# Recognizing the strands and loops of Protein L with an antibody Fv

The site studied here, on Protein L from Pseudomonadota, posed a mixed chemical problem. Its short strands and loops set prolines and aliphatic side chains beside histidines, glutamines and a few charges. A binder had to cover the nonpolar patches while supplying partners for the polar groups that it took out of water.

Target sequence: MAQYKHGNFLHKSDHSEYDKKYSPGTEAPNPGIYRCVSCGDEIGIAKGHVLPPQNHHQHAPGAGKIEWQLVVFAQQRK

Starting Fv, heavy chain (HC) and light chain (LC): VH: QVQLKESGPGLVAPSQSLSITCTVSGFSLTSYDVHWVRQPPGKGLEWLGVIYSDGGTGYNSALMSRLSINRDNSKSQVFLKLNSLQTDDTAIYYCAREGGYDYFGLLYWGQGTLVTVSA VL: DIQMTQSPASLSASVGETVTITCRASENGYKLYAWYQHKQGKSPQLLVYNAYKLAEGVPSRFSGSGSGTQFSLKINSLQPEDFGSYYCQHIYYKSWTFGGGTKLEIK

Residues are numbered sequentially along each chain, and those without an HC or LC label belong to the target. All structures and effects on binding were computed, and none was measured. Each mutant was built on the current lead, initially the starting Fv, and compared with it.

## 1. HC Y52Q

HC Y52Q, in CDR-H2, greatly reduced predicted binding. HC Tyr52 had rested against Gln54 and His56, whereas the mutant could not be placed reliably on the target. Glutamine offers hydrogen bonds but no broad ring face, which this loop probably needed. The starting Fv remained the current lead.

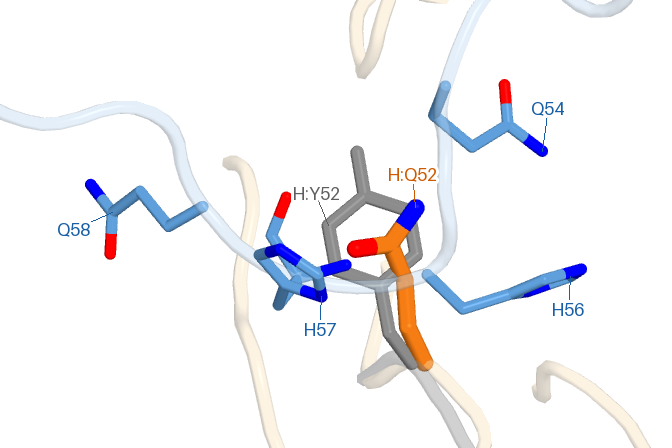
HC Y52Q laid onto the earlier pose near Gln54 and His56, with the old side chain gray, the new one orange and target residues blue. Only one of the repeated predictions is pictured each time, with dashes for its possible hydrogen bonds; the text counts only contacts that most of the models share.

## 2. HC Y101F

The CDR-H3 swap HC Y101F was predicted to destabilize the complex severely, and was dropped. HC Tyr101 had packed against Ile45 and His49 while hydrogen bonding to His49 and the Ala46 backbone. With phenylalanine, no dependable binding geometry emerged. Since only the hydroxyl was removed, its hydrogen bonding was probably central to anchoring the ring.

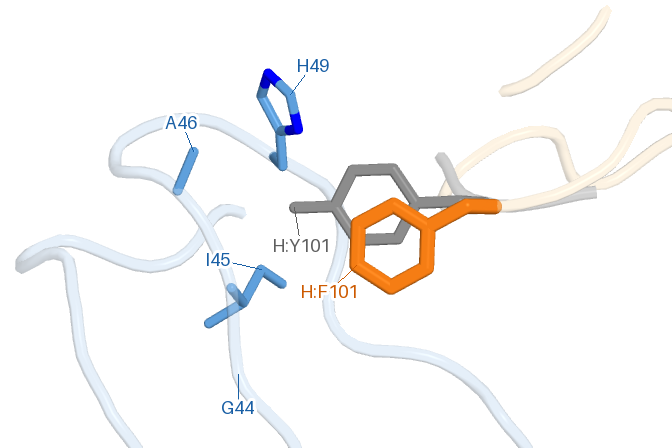
HC Y101F superposed on the earlier pose, beside Ile45, Ala46 and His49.

## 3. HC F104Y

With HC F104Y, also in CDR-H3, predicted binding improved. Tyrosine kept the phenylalanine's packing against Val50, Pro52 and Pro53 and added a hydrogen bond to the Val50 backbone. That bond plausibly outweighed the loss of a contact between LC Leu32 and Val50. This mutant became the current lead.

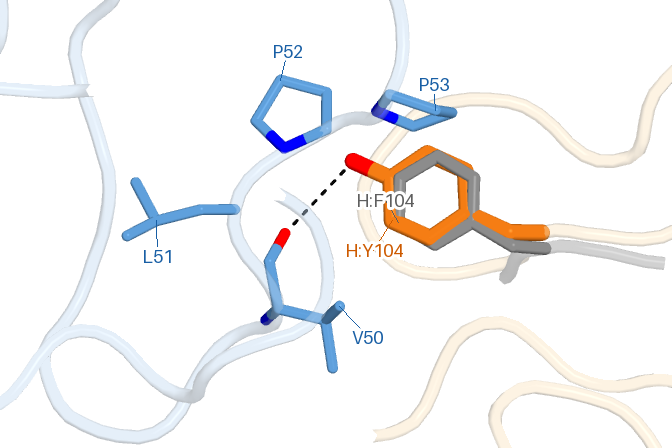
HC F104Y beside Val50, Leu51, Pro52 and Pro53.

## 4. HC Y52W + D102N + L107A

Together, HC Y52W + D102N + L107A were predicted to stabilize the complex. HC Trp52 covered Gln54, His56, His57 and Gln58, as tyrosine had in the current lead, and added a hydrogen bond to Gln54. HC Asn102 preserved the aspartate's packing on His49 and its bond to the Val50 backbone. HC position 107 made no lasting target contact in either form. No single swap could be credited, and all three were carried forward.

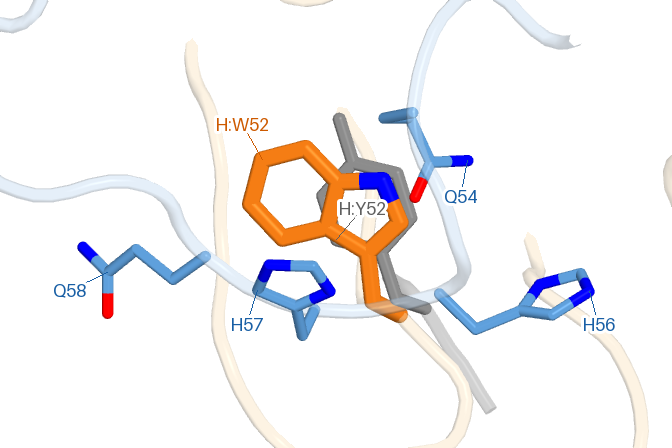
HC Y52W with Gln54, His56, His57 and Gln58.

## 5. HC N102F

HC N102F sharply reduced predicted binding and was discarded. The small amide of HC Asn102 had fitted against His49 and bonded to the Val50 backbone. A phenyl ring cannot make that bond and needs more room, which may be why the mutant's position on the target became uncertain.

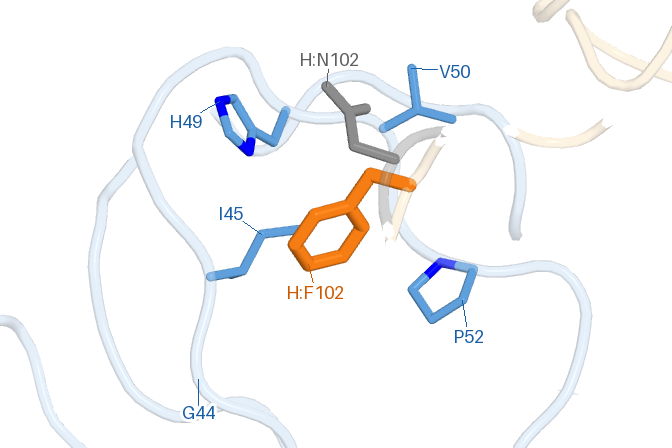
HC N102F near Ile45, His49 and Val50.

## 6. LC G29H

Introducing LC G29H into CDR-L1 was predicted to destabilize the complex strongly. The glycine had only grazed Pro24 and Gly25, and histidine merely brushed Ser23, Pro24 and Lys65. Elsewhere, packing was gained around Gly25 and Val50, but HC Asp33 lost its hydrogen bond to His56, and HC Trp52 left His57 and Gln58. The added side chain may have shifted the whole Fv, so glycine stayed.

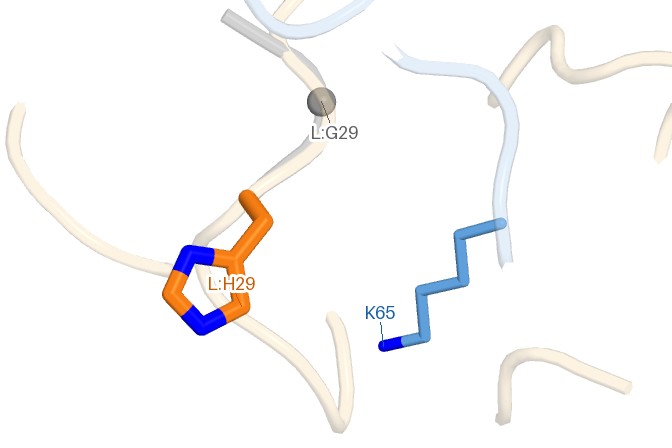
LC G29H near Lys65, with the old binder laid onto the new pose.

## 7. LC Y93F

LC Y93F, in CDR-L3, reduced predicted binding. Tyrosine had lain against Gln54, His59 and Ile66, while phenylalanine touched Gly64 and Ile66. The hydroxyl apparently helped hold the ring toward the polar residues. The current lead kept its tyrosine.

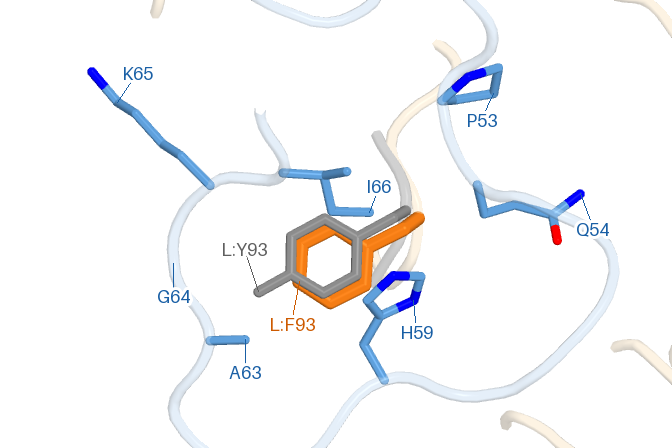
LC Y93F among Gln54, His59, Gly64 and Ile66.

## 8. LC L32Q

Predicted binding was much reduced by LC L32Q in CDR-L1, and the swap was not kept. LC Leu32 had nestled against Pro24, Gly25 and Pro53, but the mutant yielded no trustworthy model of the complex. An amide probably gained little from these proline rings in return for giving up water.

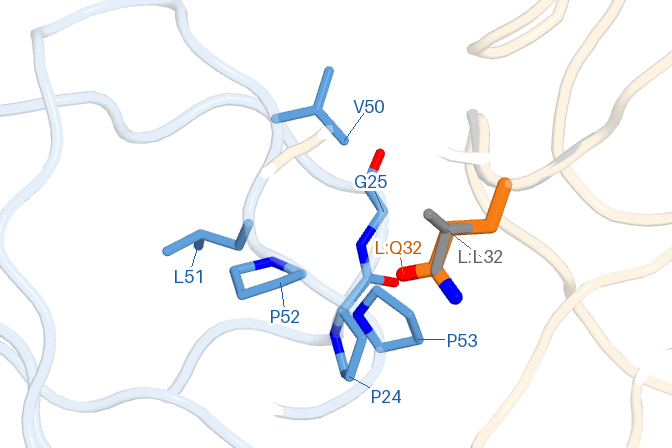
LC L32Q overlaid on the earlier pose, near Pro24, Gly25 and Pro53.

## 9. LC K31R

The charge-preserving swap LC K31R was predicted to destabilize the complex. Arginine retained the main-chain hydrogen bond to Gly25, the contact with Val50 and the salt bridge to the target's Glu27, although some packing moved from Glu27 to Gly25. These similar contacts did not clearly explain the result. Lysine was retained.

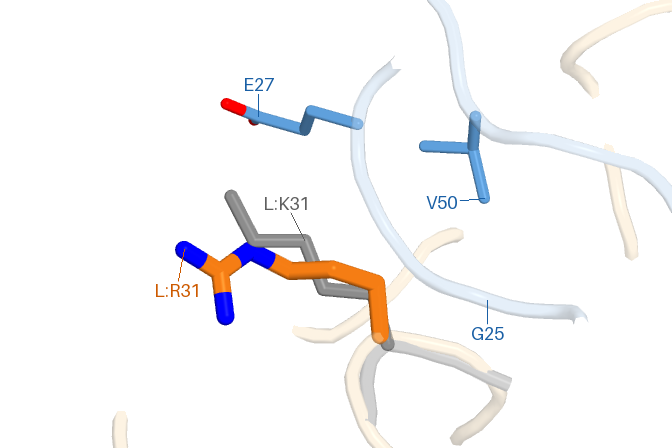
LC K31R beside the target's Gly25, Glu27 and Val50.

## 10. HC W52Y + N102D + A107D

HC W52Y + N102D + A107D greatly reduced predicted binding and were rejected. No reliable pose remained to show the former contacts with Gln54 through Gln58, His49 or Val50. Two swaps simply restored earlier residues, so this Fv differed from mutant 3 only in having aspartate for leucine at HC position 107. That implicated the new charge, which may have disturbed CDR-H3 from a position that had made no steady target contact.

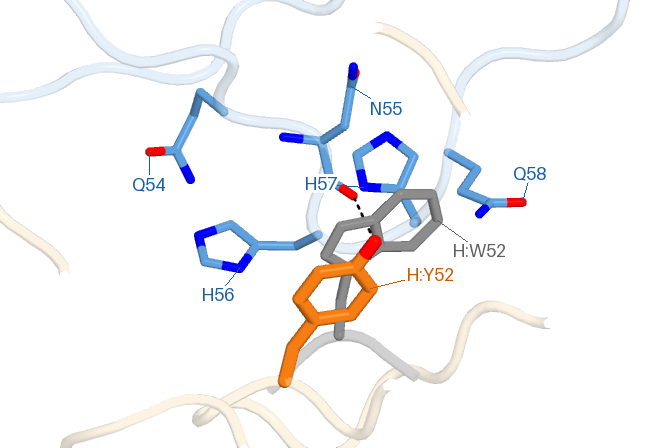
HC W52Y alongside Gln54, His56, His57 and Gln58.

## 11. HC N102H

For HC N102H, predicted binding was again heavily reduced, and asparagine stayed. Its contacts with His49 and the Val50 backbone gave way to an ill-defined complex. Histidine can hydrogen bond, so polarity alone seemed insufficient. Taken with the phenylalanine result, this suggested that a ring fitted poorly where aspartate and asparagine were accommodated.

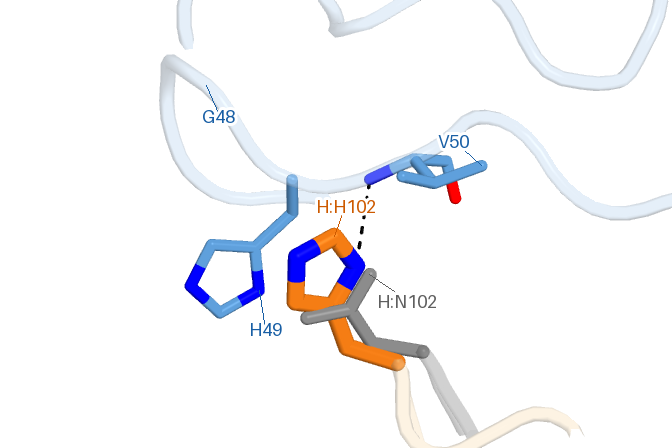
HC N102H next to Gly48, His49 and Val50.

## 12. HC T57V + LC N50R + LC Y93F

The combination HC T57V + LC N50R + LC Y93F was predicted to destabilize the complex markedly, and was set aside. HC Thr57 had bonded through its backbone to Gln58, LC Asn50 had touched Val50, and LC Tyr93 had met Gln54, His59 and Ile66. The mutant could not be positioned with confidence. LC Y93F had been unfavorable alone, but the shares of the other swaps could not be separated.

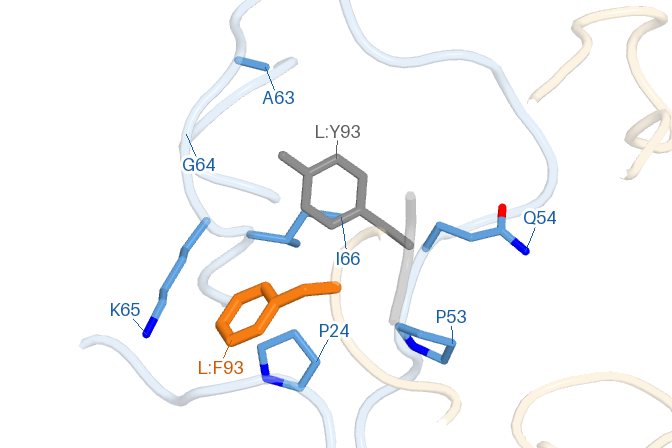
LC Y93F placed on the earlier pose, near Pro53, Gln54 and Ile66.

## 13. HC W52Y + G56D + N102S

With HC W52Y + G56D + N102S, predicted binding was reduced by a wide margin, and no convincing pose was found. The swaps removed the indole that bonded to Gln54, put a charge where glycine had skimmed Gln58, and shortened the side chain that reached the Val50 backbone. Any of these could have contributed, and none was kept.

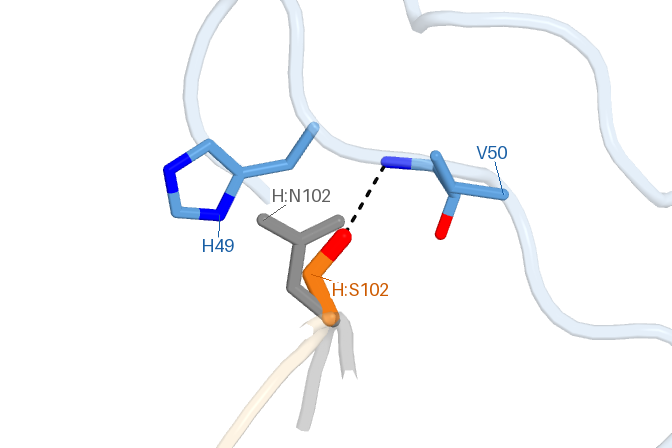
HC N102S beside His49 and Val50.

## 14. LC I91N

LC I91N, in CDR-L3, improved predicted binding. Isoleucine had packed against Pro53, which asparagine hardly reached. However, the neighboring LC Tyr92 gained packing on Pro24 and Ile66 and a hydrogen bond to the Ile66 backbone, while HC Trp52 and LC Tyr93 lost packing on Gln54. The benefit therefore seemed indirect, perhaps arising from a resettled loop. This mutant became the current lead.

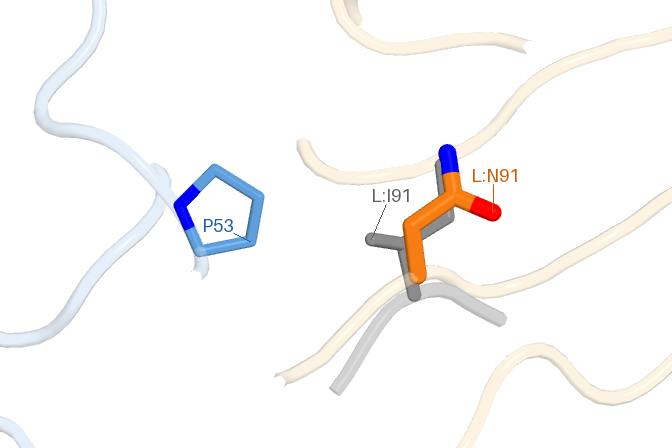
LC I91N near Pro53.

## 15. HC Y101S + LC Y30F + LC L32Q

HC Y101S + LC Y30F + LC L32Q were predicted to destabilize the complex severely, and were not adopted. They removed the ring against Ile45 and His49, the hydroxyl of a tyrosine lying over Ser23, Gly25 and Thr26, and the leucine between Pro24 and Pro53. The binding geometry became uncertain. LC L32Q had done likewise alone, so little could be concluded about the other swaps.

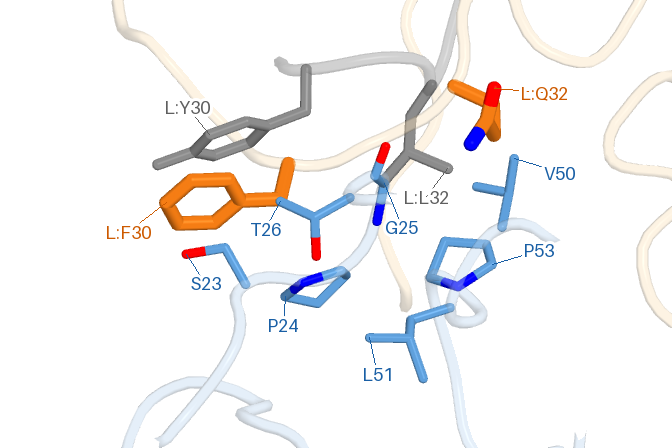
LC Y30F + L32Q laid onto the earlier pose, near Ser23, Pro24, Gly25, Thr26 and Pro53.

## 16. LC L32F

LC L32F reduced predicted binding substantially, leaving the current lead in place. Although phenylalanine is nonpolar like leucine, the mutant had no well-defined fit to the target. The space bounded by Pro24, Gly25 and Pro53 was probably too confined for a rigid ring.

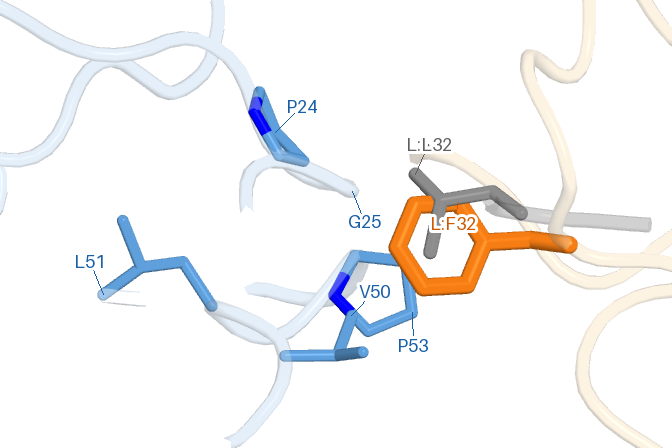
LC L32F facing Pro24, Gly25 and Pro53.

## 17. LC L32I

Under LC L32I, predicted binding was greatly reduced, and leucine was kept. Isoleucine still contacted Pro24, Gly25 and Pro53. However, LC Tyr30 moved from Gly25 and Thr26 toward Pro24, and LC Glu27 lost its salt bridge to Lys65. Branching closer to the backbone may have displaced CDR-L1, suggesting that shape mattered here as well as hydrophobicity.

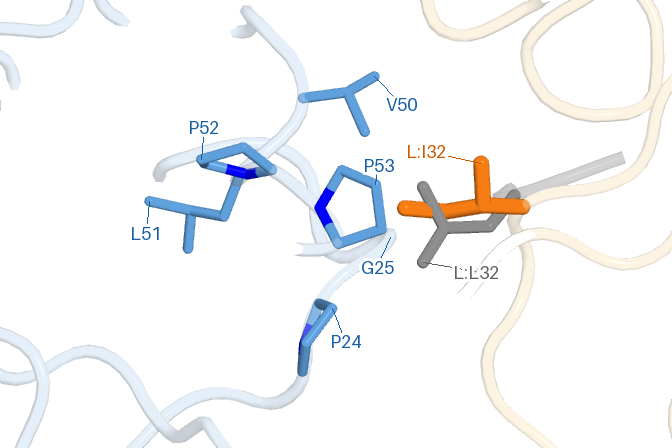
LC L32I against Pro24, Gly25 and Pro53.

## What the target asks of a binder

The best design was mutant 14, which carried HC Y52W + D102N + F104Y + L107A and LC I91N. Its interface was modelled with confidence, and its predicted binding was far better than that of the starting Fv.

Final sequence: VH: QVQLKESGPGLVAPSQSLSITCTVSGFSLTSYDVHWVRQPPGKGLEWLGVIWSDGGTGYNSALMSRLSINRDNSKSQVFLKLNSLQTDDTAIYYCAREGGYNYYGLAYWGQGTLVTVSA VL: DIQMTQSPASLSASVGETVTITCRASENGYKLYAWYQHKQGKSPQLLVYNAYKLAEGVPSRFSGSGSGTQFSLKINSLQPEDFGSYYCQHNYYKSWTFGGGTKLEIK

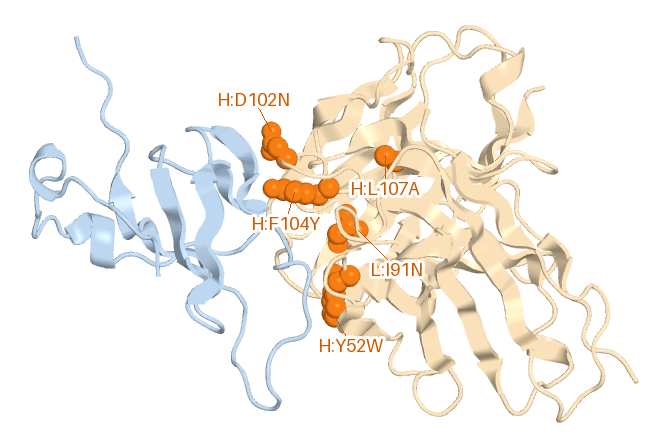
The final complex, with the target pale blue, the binder pale orange and side chains differing from the start as orange spheres.

The predictions favored aromatic rings that also hydrogen bond: HC Tyr101 at Ile45, Ala46 and His49, HC Tyr104 along Val50 to Pro53, and LC Tyr93 at His59 and Ile66. HC position 52 suited tryptophan or tyrosine against the His56 loop, with HC Asp33 bonding to His56 nearby. HC position 102 suited compact asparagine or aspartate directed at the Val50 backbone.

On the light chain, the predictions favored leucine at 32 between the target's prolines, lysine at 31 opposite the target's Glu27, and glycine at 29. Asparagine at LC position 91 was preferred to isoleucine, apparently because it let LC Tyr92 engage Pro24 and Ile66.

They disfavored removing the hydroxyl from HC Tyr101 or LC Tyr93, placing glutamine at HC position 52, and introducing a ring at HC position 102 or aspartate at HC position 107. Even conservative swaps at LC positions 31 and 32 reduced predicted binding, so matching the charge or hydrophobicity of a side chain was not enough there.